Mutating a minibinder against methionine sulfoxide reductase MsrA

The target is peptide methionine sulfoxide reductase MsrA: MQQALFGGGCFWCTEAVFLQLKGVQKVVSGYAGGHTTNPTYEAICNGDTNHAEVILIDFDEQQISYQQLLTVFFAIHDPTTLNRQGNDIGTQYRSVIYYFNEQQKVESESFIEQLKADGLNIVTELSPAPIFHPAEEYHQNFFARNPAQGYCNFAIPPKLLKLHSQFQDLLKD

The starting minibinder is: GLEERIDRVMMEIQIYLSALLEFADRYGSREAAEVQAYYSRLLKLAIHRLMTADEEEKREIYEELVRYRDEAERFVREFRSR

Co-folded model of the target and the binder:
């Protein structure tokens, strides 16, 4: 069992994607990488904290690899727009990988270098994992609990369509 | 119902936010980008408030969201007319 920590825009969106992957045992939405020690969603939205919206993933490396998690991560968000993801503008929506060990750092560096070699202007931050702050409980499993919610129904279905069309072999049964 | 109206107005706001962002990117408009970011933030804060809102609070938030939608629409029209 290992952990991964990614930011790729609104954590409701990234959470919804990663909850569908085989070998992913738990996904917790939260905040990381900023200045404050007790972040709230309101504080993050007001822009004073420099925390990213992130997901903390517990995964079984025998069922899904870190490399496979990176493949999904880079497929379902735009890693080329600094401090922006779709309609969401702010440092909290930045593309970021927080690694927990040297292997994760090396795999992430190699993945990013390949994407840059393919011509993409990758702006993803790659940093050691800071303290992770879980978001308020009502933010967890948000899309499943709020399937009719208008923001989510604008932002999430395109990502899920891509997930289901390109990564069928990685989906839970 | 009120829940359906809230969900619909949030989707409408997202449509206008996309239009504002597209305009900002196409013409390099800092003003359009700032307006887009402002209403995007207000939308996210309203969604957050809804998570713990009672029925009376939901009606108040709905009225705020309708105002945001109407204001964002007006900005889209103003920028496109320039």
């Amino acid at each position: 069992m290992q952990q991964a920590l990614f930011g790729g825009g609104c954590f409701w969106c990234t959470e919804a994607v990663f909850l569908q992957l085989k070998g992913v045992q738990k996904v917790v939405s939260g905040y990381a990488g900023g200045h404050t020690t007790n972040p709230t969603y309101e504080a993050i939205c007001n822009g004073d904290t420099n925390h990213a919206e992130v997901i903390l993933i517990d995964f079984d490396e025998q069922q899904i690899s870190y490399q496979q998690l990176l493949t999904v991560f880079f497929a379902i968000h735009d890693p080329t727009t600094l401090n922006r993801q779709g309609n969401d503008i702010g440092t909290q929506y930045r593309s970021v990988i927080y690694y927990f060990n040297e292997q994760q750092k090396v795999e992430s560096e190699s993945f990013i270098e390949q994407l840059k070699a393919d011509g993409l202007n990758i702006v993803t931050e790659l940093s050691p994992a800071p303290i992770f702050h879980p978001a308020e409980e009502y933010h967890q499993n948000f899309f499943a609990r709020n399937p009719a919610q208008g923001y989510c129904n604008f932002a999430i279905p395109p990502k899920l369509l891509k997930l289901h069309s390109q990564f069928q072999d990685l989906l839970k049964d | 119902g009120l829940e359906e109206r809230i969900d619909r107005v949030m989707m409408e706001i997202q449509i206008y936010l996309s239009a504002l962002l597209e305009f900002a990117d196409r013409y390099g408009s800092r003003e359009a980008a700032e307006v887009q970011a402002y209403y995007s933030r207000l939308l996210k804060l309203a969604i957050h408030r809804l998570m713990t809102a009672d029925e009376e609070e939901k009606r108040e938030i709905y009225e705020e969201l309708v105002r945001y939608r109407d204001e964002a629409e007006r900005f889209v029209r103003e920028f496109r007319s320039r």

All structures and outcomes here come from a computer model, so they are plausible predictions that no experiment has checked.

The first variant, L21I, leaves predicted affinity about the same. Leu21, on the binder's first helix, lies against the target's Arg84. Isoleucine holds that contact and also reaches the target's Ile89, but the extra touch brings no evident gain, so leucine stays.

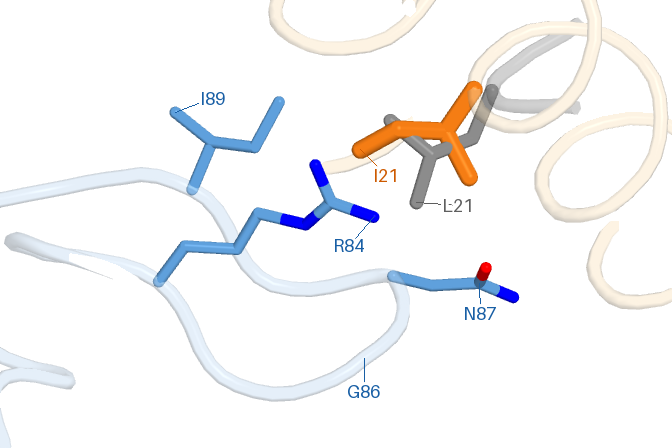
L21I beside the target's Arg84, Asn87 and Ile89, with the old side chain in gray, the new one in orange and target residues in blue. In every panel, a dashed line is a polar contact in that particular model; the description keeps to bonds found in a majority of the models.

D7N, near the start of the same helix, is expected to help. Asp7 simply rests against Gln149 in a target loop, whereas asparagine also hydrogen bonds to the backbone of the target's Ala148 and Gly150. Its amide can donate hydrogen bonds, which a charged aspartate cannot, and that probably suits the exposed backbone here. This variant becomes the working design.

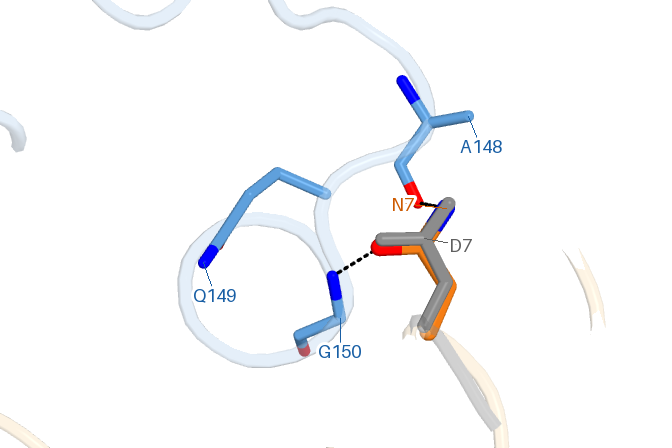
D7N with the target's Ala148, Gln149 and Gly150.

On the binder's second helix, K44R lowers predicted affinity. Lys44 sits against the target's Trp12 and Tyr151, forms a salt bridge with Asp88 and hydrogen bonds to Tyr93. Arginine preserves the salt bridge and adds hydrogen bonds to the target's Tyr41 and Tyr151, but it leaves Trp12 and touches Cys10. Its broad tip may fit this aromatic pocket less well, despite the added bonds. Lysine is retained.

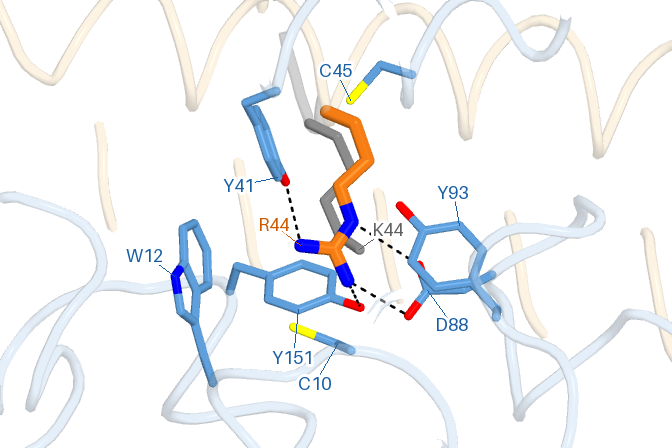
K44R among the target's Cys10, Trp12, Tyr41, Asp88, Tyr93 and Tyr151.

One turn along, I47L is also expected to hurt. Both side chains touch the target's Trp12 and Tyr151, but with leucine present, the binder's Lys44 loses its contact with Trp12 and its bond to Tyr93. Moving the branch point of the side chain may unsettle that neighbor, and the working design keeps Ile47.

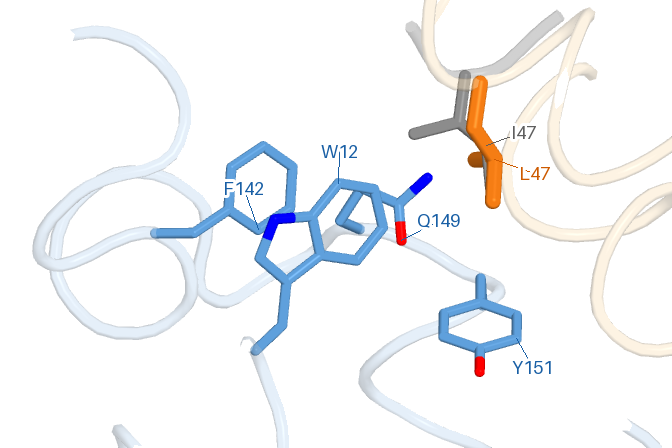
I47L near the target's Trp12, Phe142, Gln149 and Tyr151.

With M10E, back on the first helix, predicted affinity is higher. Met10 only leans on the target's Gly150. Glutamate does so too, while hydrogen bonding to Gln149 and to the backbone of Gly150 and Tyr151. Those two target residues begin a helix, where free backbone NH groups typically welcome a carboxylate, a likely reason for the gain. Glu10 joins Asn7 in the working design.

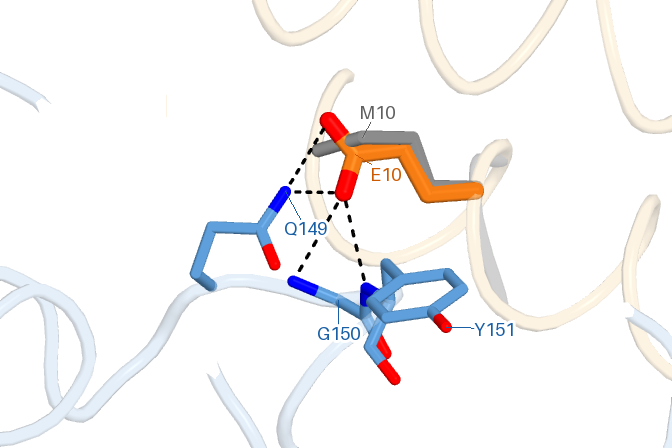
M10E with the target's Gln149, Gly150 and Tyr151.

I15R makes no appreciable difference to predicted affinity. Isoleucine and arginine both just graze the target's Phe154, so the new charge seems to find little to act on at this edge of the interface. The mutation is set aside.

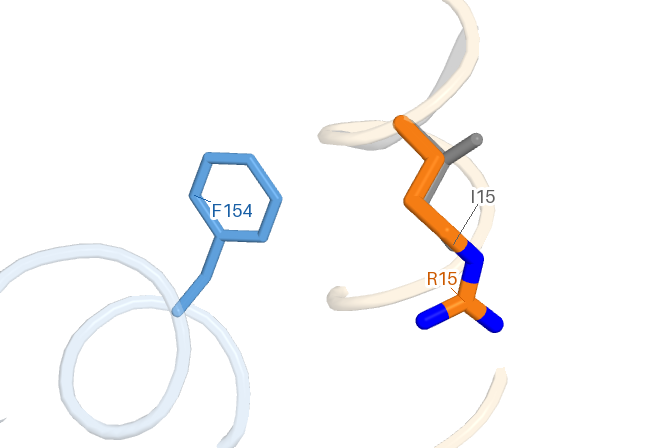
I15R next to the target's Phe154.

The R41G variant is expected to hurt binding. The binder's Arg41, on the second helix, lies against the target's Cys45, and glycine has no lasting contact with the target. The binder's Lys44 also slips off Trp12, and its His48 loses a hydrogen bond to the target's His139. Both the missing side chain and glycine's tendency to loosen helices could contribute. Arg41 remains.

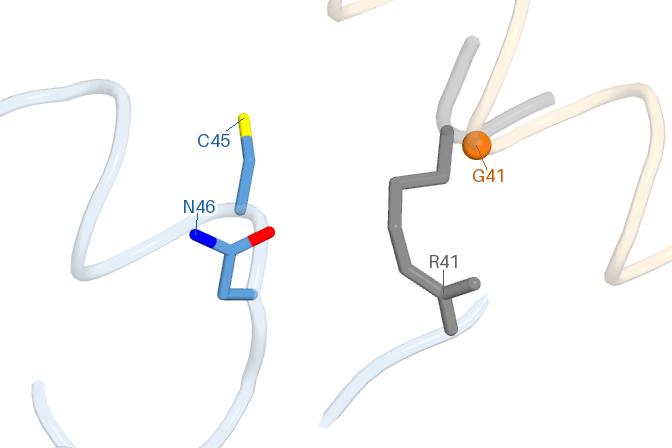
R41G opposite the target's Cys45 and Asn46.

K44R is tried again, now with Glu10 in place, and predicted affinity again falls. Lysine already bonds to both Tyr93 and Tyr151 of the target in this design. Arginine adds a bond to Tyr41 but once more gives up Trp12, while the binder's His48 loses its bond to His139. The repeat supports the idea that shape matters alongside charge, and Lys44 stays.

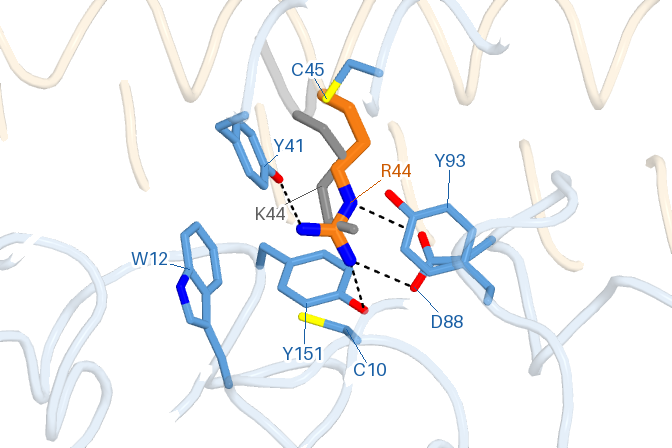
K44R with the target's Cys10, Trp12, Tyr41, Asp88, Tyr93 and Tyr151.

Farther along the second helix, H48D raises predicted affinity. His48 touches the target's Tyr41, Glu42, Tyr138 and His139, hydrogen bonding to the last of these. Aspartate no longer touches Glu42, stays against both tyrosines, and bonds to Tyr138 as well as His139. A short carboxylate appears well placed to accept hydrogen bonds from this pair. The working design now carries Asn7, Glu10 and Asp48.

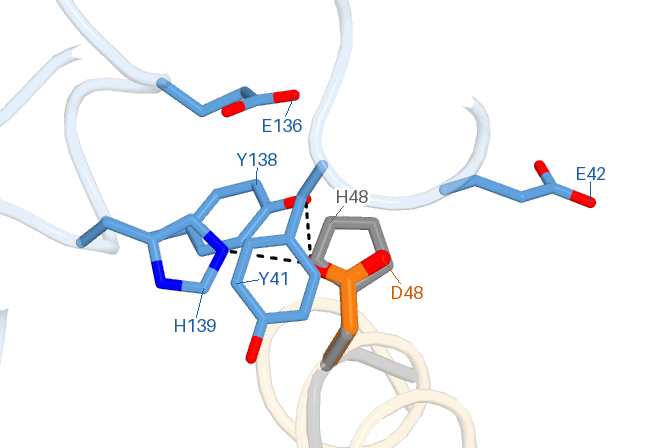
H48D near the target's Tyr41, Glu42, Tyr138 and His139.

E10Y is expected to hurt a great deal. Tyrosine rests on the target's Tyr151 but makes none of glutamate's hydrogen bonds to Gln149 or the nearby backbone. The binder's Gln14 also loses its contact with Tyr151. A bulky ring seems a poor substitute for the carboxylate, so Glu10 is kept.

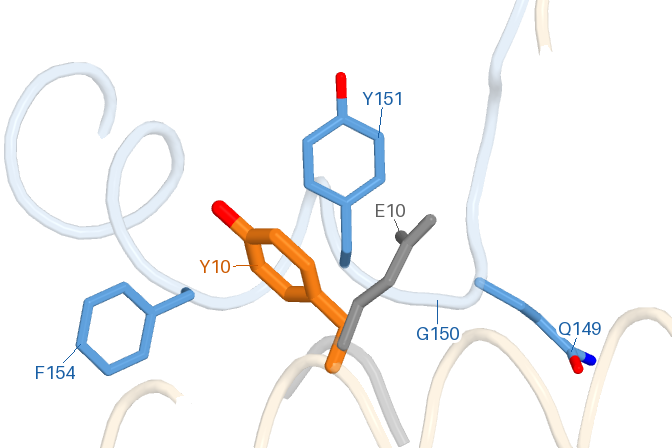
E10Y with the target's Gln149, Gly150, Tyr151 and Phe154.

Predicted affinity is lower with E10F too, though the drop is smaller. Phenylalanine touches the target's Gly150, as methionine did, and cannot replace glutamate's hydrogen bonds. Methionine and both aromatics thus point to those bonds as the likely value of this position, although the contacts do not clearly explain why tyrosine costs more than phenylalanine. The working design is unchanged.

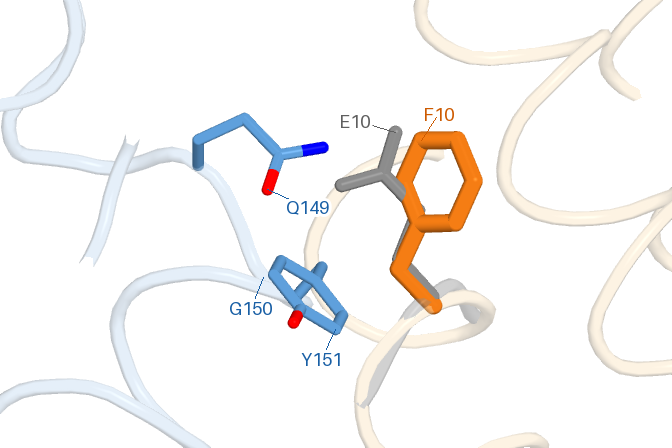
E10F beside the target's Gln149, Gly150 and Tyr151.

A37V, on the second helix, is expected neither to help nor to hurt. Alanine already meets the target's Ile89, and the larger valine finds no further partner. There seems to be room for the bulk but no reward for it, and Ala37 stays.

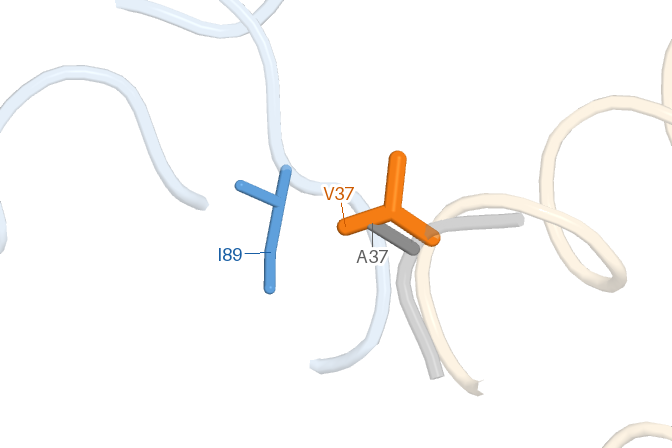
A37V against the target's Ile89.

Q14N leaves predicted affinity roughly level. Gln14, on the first helix, hydrogen bonds to the target's Asn87 and lies against Tyr151 and Phe154. The shorter asparagine loses Tyr151 but holds on to Phe154 and the bonds to Asn87, which may be the more important part of the job. Glutamine is retained.

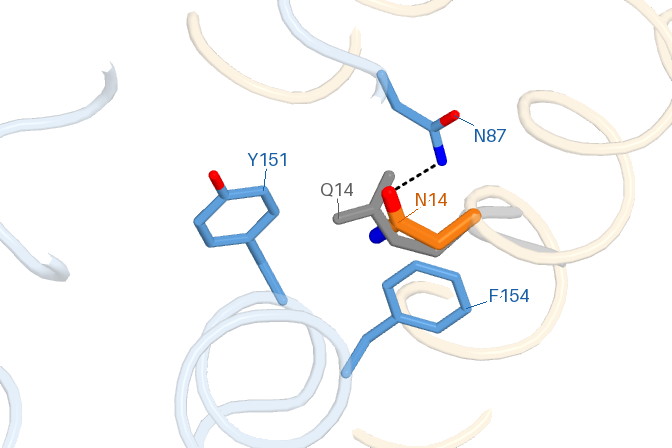
Q14N with the target's Asn87, Tyr151 and Phe154.

For K44E, predicted affinity is far lower. The model cannot place this variant on the target reliably, so its contacts cannot be read. Glutamate would put a negative charge where lysine pairs with the target's Asp88, probably turning attraction into repulsion. The working design keeps Lys44.

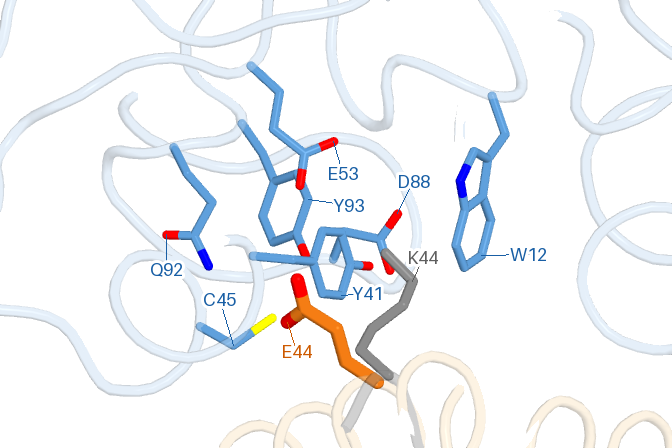
K44E laid onto the working design's pose, with the target's Trp12, Tyr41, Glu53, Asp88 and Tyr93.

D48Q is expected to hurt substantially. Glutamine still touches the target's Tyr41 and Tyr138 and bonds to His139, but like histidine, it lacks aspartate's bond to Tyr138. Its extra length and missing charge may both count, since that lost bond alone hardly explains so large a drop. Asp48 stays.

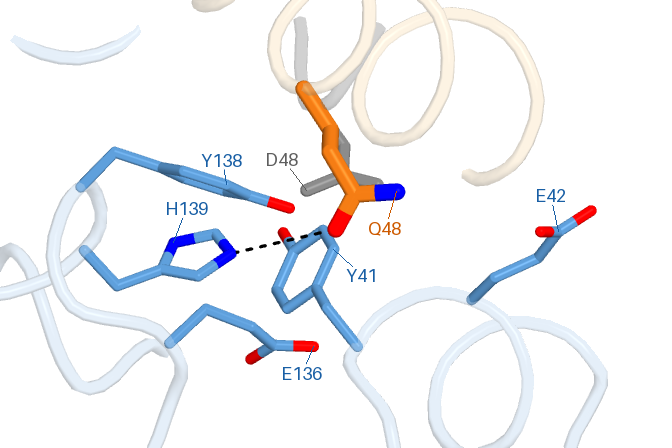
D48Q near the target's Tyr41, Glu42, Tyr138 and His139.

The best design overall combines D7N, M10E and H48D. Its predicted affinity is far higher than that of the starting binder, and the model is confident in its interface.

Its sequence is: GLEERINRVEMEIQIYLSALLEFADRYGSREAAEVQAYYSRLLKLAIDRLMTADEEEKREIYEELVRYRDEAERFVREFRSR

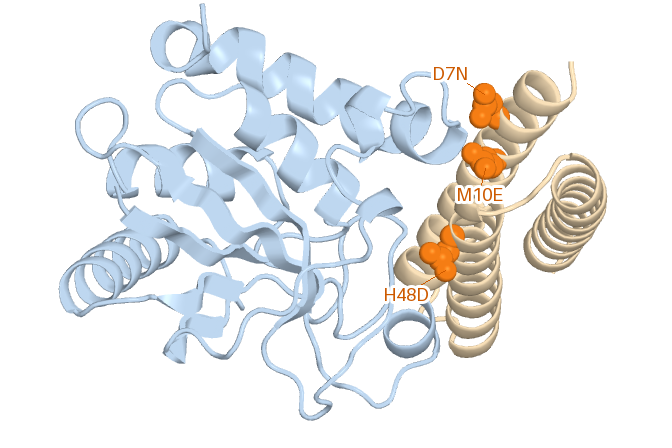
The final complex, with the target in pale blue, the binder in pale orange and the side chains that differ from the start as orange spheres.

Against MsrA, the predictions favor well-placed polar groups around a closely fitted center. On the binder's first helix, that means an amide at position 7 for the backbone around the target's Ala148, and a carboxylate at position 10 for Gln149, Gly150 and Tyr151. On the second, it means lysine at 44 to pair with the target's Asp88 among the aromatic rings, isoleucine at 47 against Trp12 and Tyr151, and aspartate at 48 for Tyr138 and His139.

Around these, the binder's Gln14, Ser18, Gln36 and Ser40 hydrogen bond to the target's Asn87, and its Asp25 pairs with Arg84, though of these only position 14 is tested, and it accepts either amide. Binder positions 15, 21 and 37 tolerate the mutations tried without a predicted gain. The model disfavors aromatic rings at 10, glycine in place of Arg41, arginine or especially glutamate at 44, leucine at 47, and glutamine at 48.